The target, a bacterial YCII-related domain-containing protein, had the sequence: MAVFIVETHYDPAHSEERMAARPAHLENLDVMRERGQLVNAGPLADGNGAVLIYTVPDRDALDHLLEADPYPKTAVQVTSVREWKPNYHHHV

The starting binder, a nanobody of 116 residues, had the sequence: QLQLVESGGGLVQAGGSLRLSCTASGSIEDYGWFRQGPGKEREFVAYILRSDWTTYYADSVKGRFTISRDNAKNTLYLQMNSLKSEDTAVYYCAAERRSGFDRVVWGKGTRVTVSS

Predicted structure:
Amino acid sequence: MAVFIVETHYDPAHSEERMAARPAHLENLDVMRERGQLVNAGPLADGNGAVLIYTVPDRDALDHLLEADPYPKTAVQVTSVREWKPNYHHHV
Amino acid sequence: QLQLVESGGGLVQAGGSLRLSCTASGSIEDYGWFRQGPGKEREFVAYILRSDWTTYYADSVKGRFTISRDNAKNTLYLQMNSLKSEDTAVYYCAAERRSGFDRVVWGKGTRVTVSS
Repeated sequence: MAVFIVETHYDPAHSEERMAARPAHLENLDVMRERGQLVNAGPLADGNGAVLIYTVPDRDALDHLLEADPYPKTAVQVTSVREWKPNYHHHV
Repeated sequence: QLQLVESGGGLVQAGGSLRLSCTASGSIEDYGWFRQGPGKEREFVAYILRSDWTTYYADSVKGRFTISRDNAKNTLYLQMNSLKSEDTAVYYCAAERRSGFDRVVWGKGTRVTVSS
């Protein structure tokens, strides 16, 4: 299993398309959390994008999840994908 | 657990007005209105953020519809003016919670019929 930090940008010219897809996007986050694929996700405080933290087998698994996200690619762009080695594991 | 109840739908003539309400049983972050016309997929109407009350509207309703919220009453409003037959739909409230599963909750809908 690998941990990826993903950063996205919200294109302000397409905010209506993002808002239209947002309920479906949040439901997808809940599904991924239930499956153990998503550690956390949320918008940046400046409102210009989001950070998502995944736990998946490899980069191909990550890419499938990113492609399946309901946010339109015209409205939300992935700007960074970085594998991360956390010092502290989730304790449940 | 969190429940949303829409009200204010009904029959109205084209050019008329309606005000929809959505009352939540608990604390809500962001709110939106969606609608589903006969034989159509559910579509976005309007959204309002808790943080700064920034509003978003679908192009088809801009200038005619106004979204607002009353946090003291846990109530979201949609003022619909200059109604058109194309606005005929079941209108749904969608509400977001900050954390946990089932972060998005939907109401049961209220029917709006615009006669020509």

The site was a largely helical stretch of the target, from S15 to E34. It offered nonpolar surface at M19, A20, P23 and L26, interspersed with charges at E16, R22, E27, D30 and R33. Binder residues F34, F44, Y47 and Y56 covered the earlier part of this stretch, while E96 and residues 101 to 106 lay toward the later part.

Numbering is sequential along each chain and follows no antibody scheme. All structures and binding effects were computed, not measured, and could be mistaken.

## Design 1: E96R and V104I

In the starting binder, E96 formed a salt bridge with target R22 and lay against L26, while V104 rested on target P23 and L26. The replacements E96R and V104I were predicted to weaken binding. No reliable pose emerged, but an arginine at 96 would plausibly have turned attraction to R22 into repulsion.

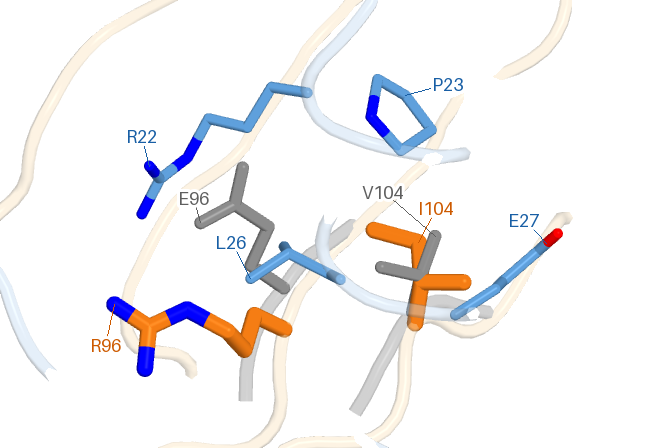
E96R and V104I near target R22, P23 and L26, with old side chains gray, new ones orange and target residues blue. Only one of the repeated predictions is pictured each time, with dashes for its possible hydrogen bonds; the text counts only contacts that most of the models share.

## Design 2: Y47L and F101Y

Binder Y47 lay on target M19, and F101 on target R33 and E34. In the model, Y47L with F101Y appeared highly detrimental to binding. The complex could not be placed with confidence; leucine may have been a poor substitute for the broad ring against M19.

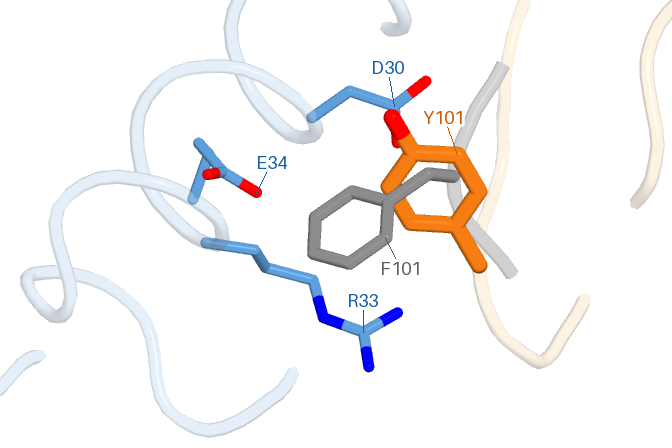
F101Y laid onto the earlier pose, beside target D30, R33 and E34.

## Design 3: F101Y and R103T

Binder R103 held target D30 through a salt bridge and a backbone hydrogen bond, but sat near the like charge of target R33, which F101 touched. F101Y with R103T yielded a binder expected to grip about as firmly as the current lead, still the starting design.

Y101 only grazed target D30, while T103 kept the backbone bond, added another hydrogen bond to D30 and reached target L26. These gains and the relief of repulsion may have offset the lost salt bridge.

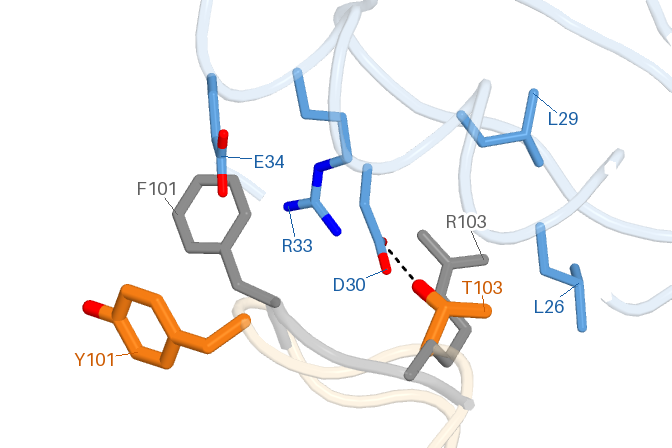
R103T and F101Y with target L26, D30 and R33.

## Design 4: Y47Q and F101M

Y47Q and F101M removed the binder's rings from target M19 and from R33 and E34, respectively. Under this pair, predicted affinity fell steeply. No dependable pose was obtained, although polar glutamine would be expected to suit the greasy methionine poorly.

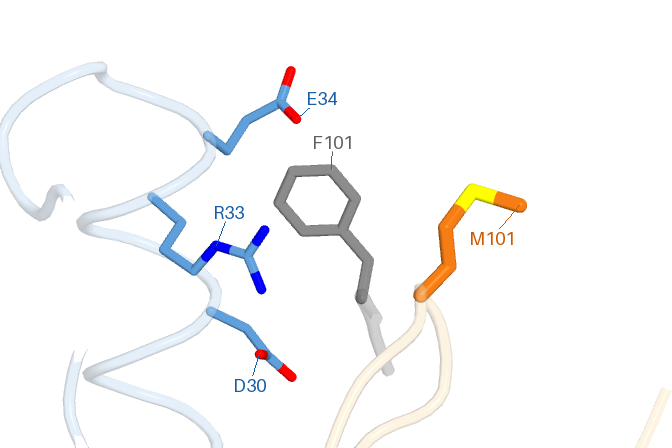
F101M laid onto the earlier pose, beside target D30, R33 and E34.

## Design 5: W53G and D102L

Binder W53 had no steady target contact, and D102 made a backbone hydrogen bond to target D30. With W53G and D102L, the modelled interface was likely better, and this design became the current lead.

L102 settled on target L26, and binder G100 gained a backbone hydrogen bond to target R33. Binder R103 lost both its salt bridge and its proximity to R33. Exchanging a carboxylate near an acidic residue for nonpolar packing plausibly helped, though W53G may have contributed.

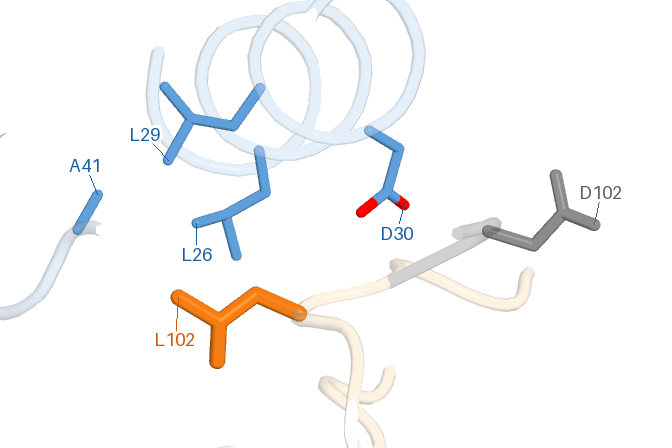
D102L near target L26, L29 and D30, with the old binder laid onto the new pose.

## Design 6: F101Y and L102H

Binder F101 now leaned on target R33, and L102 on target L26. F101Y and L102H left computed binding essentially as it was, and neither was kept. Y101 stayed against R33, while H102 exchanged the L26 contact for a backbone hydrogen bond to target D30, apparently an even trade.

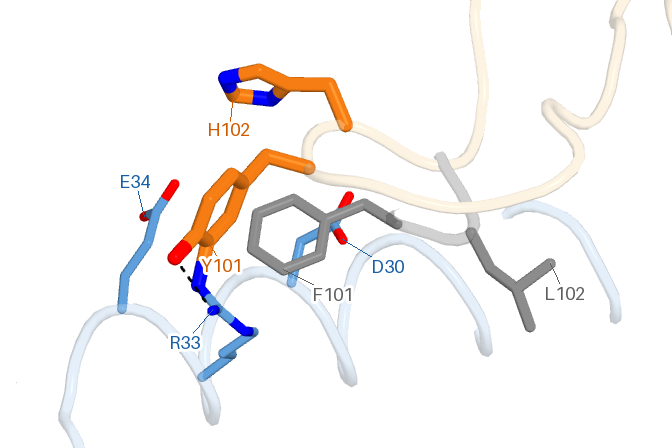
L102H and F101Y near target D30, R33 and E34, with the old binder laid onto the new pose.

## Design 7: G100Y, F101E and V104Y

Binder G100 and F101 both engaged target R33, and V104 covered target P23 and L26. Together, G100Y, F101E and V104Y appeared detrimental to predicted binding.

Y100 scarcely reached R33, and E101 made no lasting contact. Y104 extended its packing to target R22, but binder W106 lost its hydrogen bond to target E27. The larger side chains may have shifted the loop.

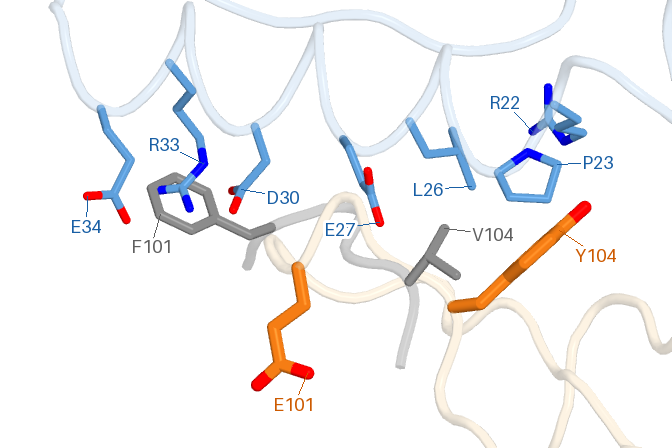
V104Y and F101E with target R22, P23, L26, E27 and R33.

## Design 8: Y47F and G100T

In the current lead, Y47 touched target M19 and R22, and the G100 backbone bonded to target R33. Y47F with G100T yielded a binder predicted to grip less firmly. Both new residues preserved these contacts, which therefore did not explain the decline.

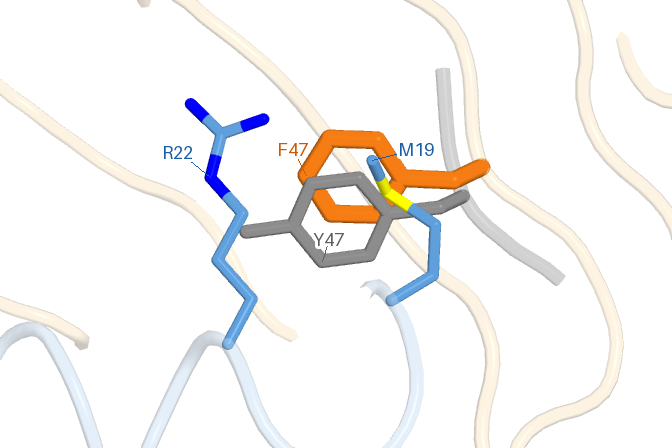
Y47F against target M19 and R22.

## Design 9: Y56W and E96W

Binder Y56 lay over target S15 and M19, while E96 paired with target R22 and touched L26. Under Y56W and E96W, computed affinity moved downward.

W56 kept the same partners, but W96 retained only L26. The binder's own D30 took up a salt bridge with R22, and V104 reached target E27, apparently without making up for the glutamate.

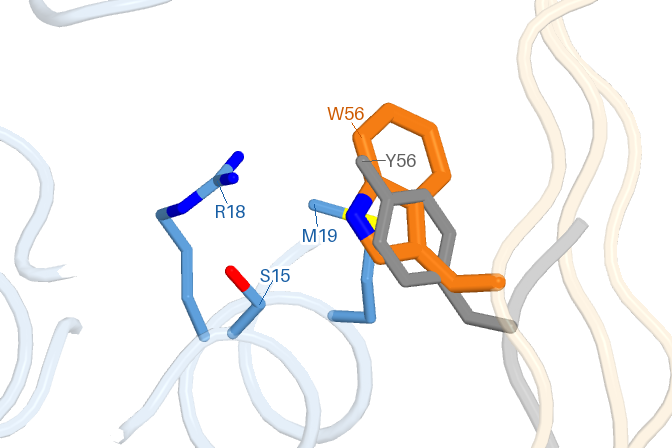
Y56W beside target S15, R18 and M19.

## Design 10: Y31G, R97Y and L102Y

Binder Y31 and R97 had no persistent target contacts, whereas L102 rested on target L26. With Y31G, R97Y and L102Y, the modelled interface was likely far better than that of the current lead, and all three were carried forward.

G31 and Y97 made no steady contact either, and Y102 merely brushed target R22. Elsewhere, R103 regained its salt bridge to target D30 and its closeness to R33, V104 reached target E27, and G100 lost its bond to R33. These shifts hardly explained so large a gain, which may have reflected a change in loop conformation.

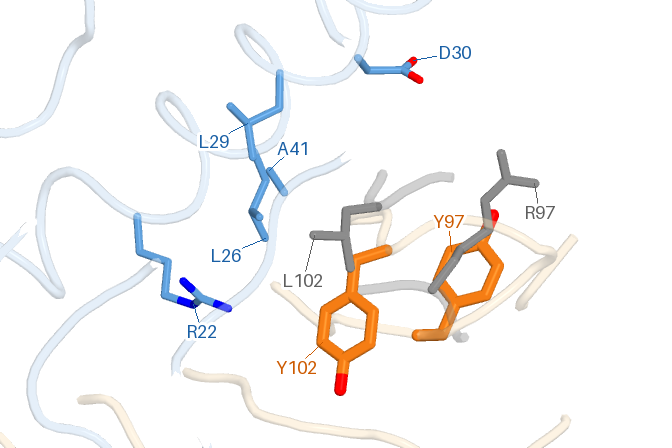
L102Y and R97Y with target R22, L26 and D30.

## Design 11: D30N and Y102L

Binder D30 and Y102 each made only glancing contact with target R22. D30N and Y102L strengthened predicted binding, making this design the current lead. N30 remained marginal, while L102 again packed against target L26. That nonpolar contact was a plausible cause, although the replacements were not tested separately.

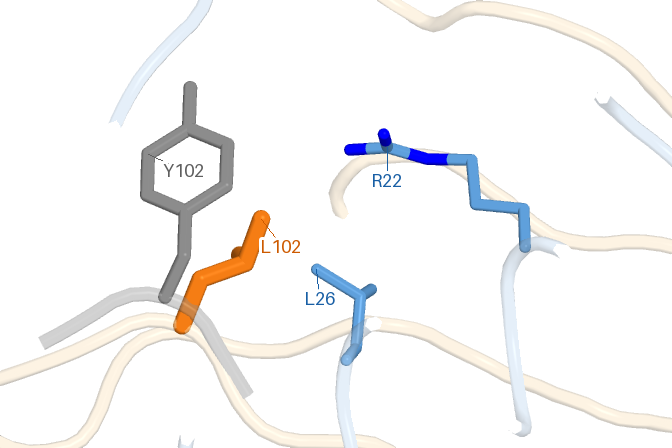
Y102L beside target R22 and L26.

## Design 12: R98W and V104I

Binder R98 had no steady partner on the target, and V104 sat on target P23 and L26. R98W with V104I appeared inconsequential for modelled binding, and the current lead stood. W98 found no partner either. I104 added target E27 as L102 lost target L26, suggesting that packing was merely redistributed.

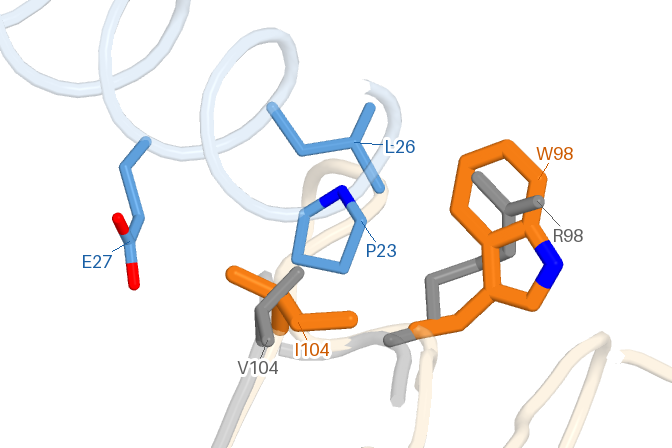
V104I and R98W with target P23, L26 and E27.

## Design 13: Y47V and V104W

Binder Y47 by now spanned target M19, R22 and P23, while V104 met P23 and L26. Y47V with V104W yielded a binder expected to grip far less firmly.

V47 reached only M19, and W104 gained no partners. Binder F44 also lost target E16, and L102 lost L26. Valine was probably too short to stand in for the ring, and tryptophan may have crowded its neighbors.

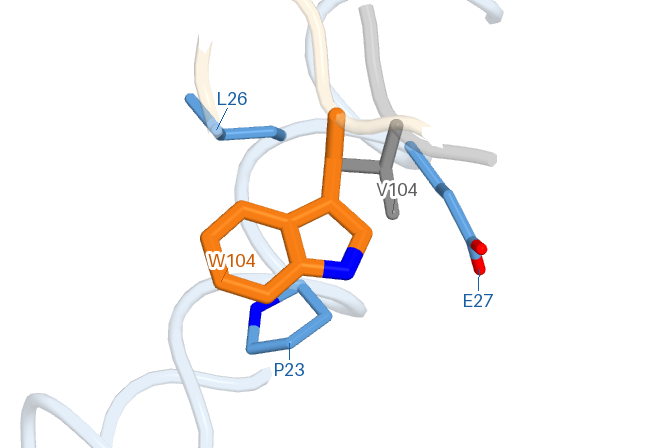
V104W against target P23, L26 and E27.

## Design 14: Y47L, L49I and E96A

Binder Y47 covered target M19, R22 and P23, L49 skimmed M19, and E96 paired with R22. Under Y47L, L49I and E96A, predicted affinity dropped sharply. There was no trustworthy pose, but removing both the ring and the countercharge from R22 offered a likely explanation.

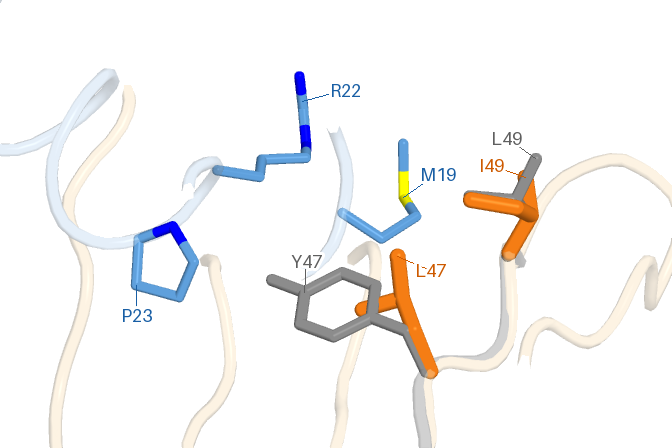
Y47L and L49I laid onto the earlier pose, near target M19, R22 and P23.

## Design 15: N30D, L49S and R98W

Binder N30 and L49 lightly touched target R22 and M19, respectively, and R98 had no steady contact. With N30D, L49S and R98W, the computed interface was likely on a par with that of the current lead, which was retained.

Binder D30 still only grazed R22, and S49 and W98 made no lasting contact. Y47 lost its packing on R22, and binder K62 its salt bridge to target E16, suggesting that neither interaction was indispensable.

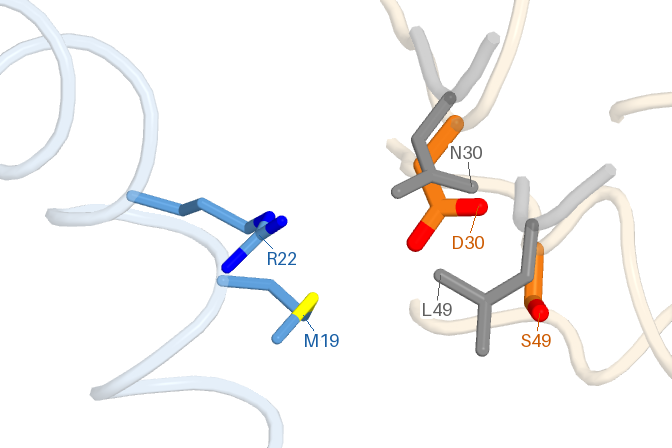
N30D and L49S near target M19 and R22.

## Design 16: N30E, L102V and R103G

Binder N30 brushed target R22, L102 lay on target L26, and R103 paired with target D30. N30E, L102V and R103G greatly weakened predicted binding.

E30 bridged to R22 and touched L26, V102 moved onto target D30, and G103 held that aspartate by a backbone hydrogen bond alone. Binder L49 and D59 gained contacts, but Y47 lost target P23, and Y56 and K62 lost target E16. Such scattered changes suggested a less favorable seating of the whole binder.

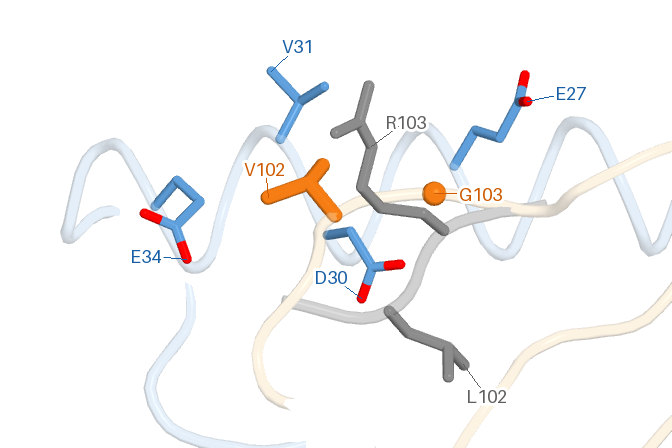
L102V and R103G near target E27, D30 and E34, with the old binder laid onto the new pose.

## Design 17: Y56K, E96I and R103Y

Binder Y56 covered target S15, E16 and M19, while E96 and R103 formed salt bridges with target R22 and D30. In the model, Y56K, E96I and R103Y appeared severely detrimental to binding. No pose could be assigned reliably; losing aromatic packing along with both charge pairs was probably too costly.

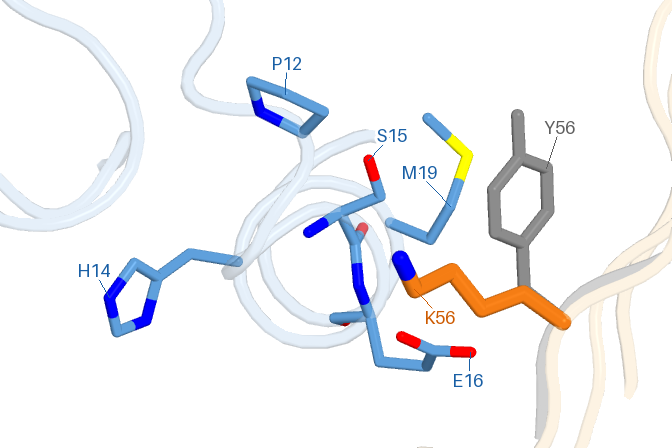
Y56K laid onto the earlier pose, beside target S15, E16 and M19.

## The final design and the target's preferences

Design 11 ranked best overall, with predicted binding far better than at the start. It carried D30N, Y31G, W53G, R97Y and D102L, giving the sequence: QLQLVESGGGLVQAGGSLRLSCTASGSIENGGWFRQGPGKEREFVAYILRSDGTTYYADSVKGRFTISRDNAKNTLYLQMNSLKSEDTAVYYCAAEYRSGFLRVVWGKGTRVTVSS

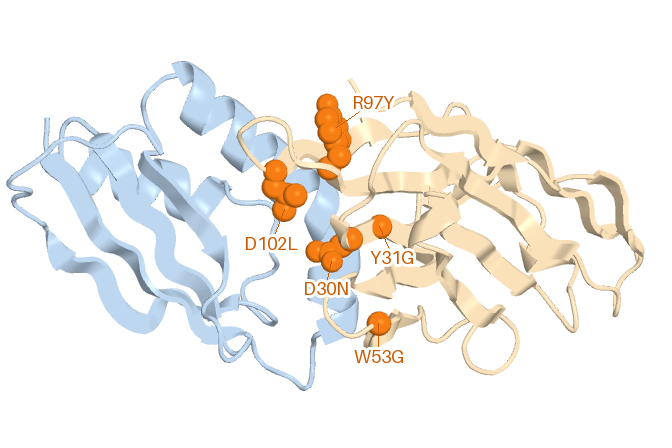
The final complex, with the target pale blue, the binder pale orange and side chains that differ from the start as orange spheres.

The predictions favored a binder that covered the helix's nonpolar face and met its charges with opposite ones. Aromatic F34, F44, Y47, Y56 and W106 surrounded target M19, A20 and P23, with W106 also hydrogen-bonding to E27. Binder K62, E96 and R103 paired with target E16, R22 and D30, respectively.

The most consistent preferences were for tyrosine at binder position 47 and glutamate at 96. Every design that replaced either fared worse, and far worse when 47 lost its ring, although other replacements always came along. Near target L26, the predictions favored medium aliphatic side chains: leucine at 102, where histidine was also tolerated, and valine or isoleucine at 104. Position 101 accepted tyrosine, and 103 accepted a threonine that still bonded to target D30. G31, G53 and Y97 accompanied gains without steady target contacts, so any benefit was presumably indirect.

The predictions disfavored designs that shrank residue 47, removed the acid at 96, placed a bulky ring at 104 or gave up glycine at 100.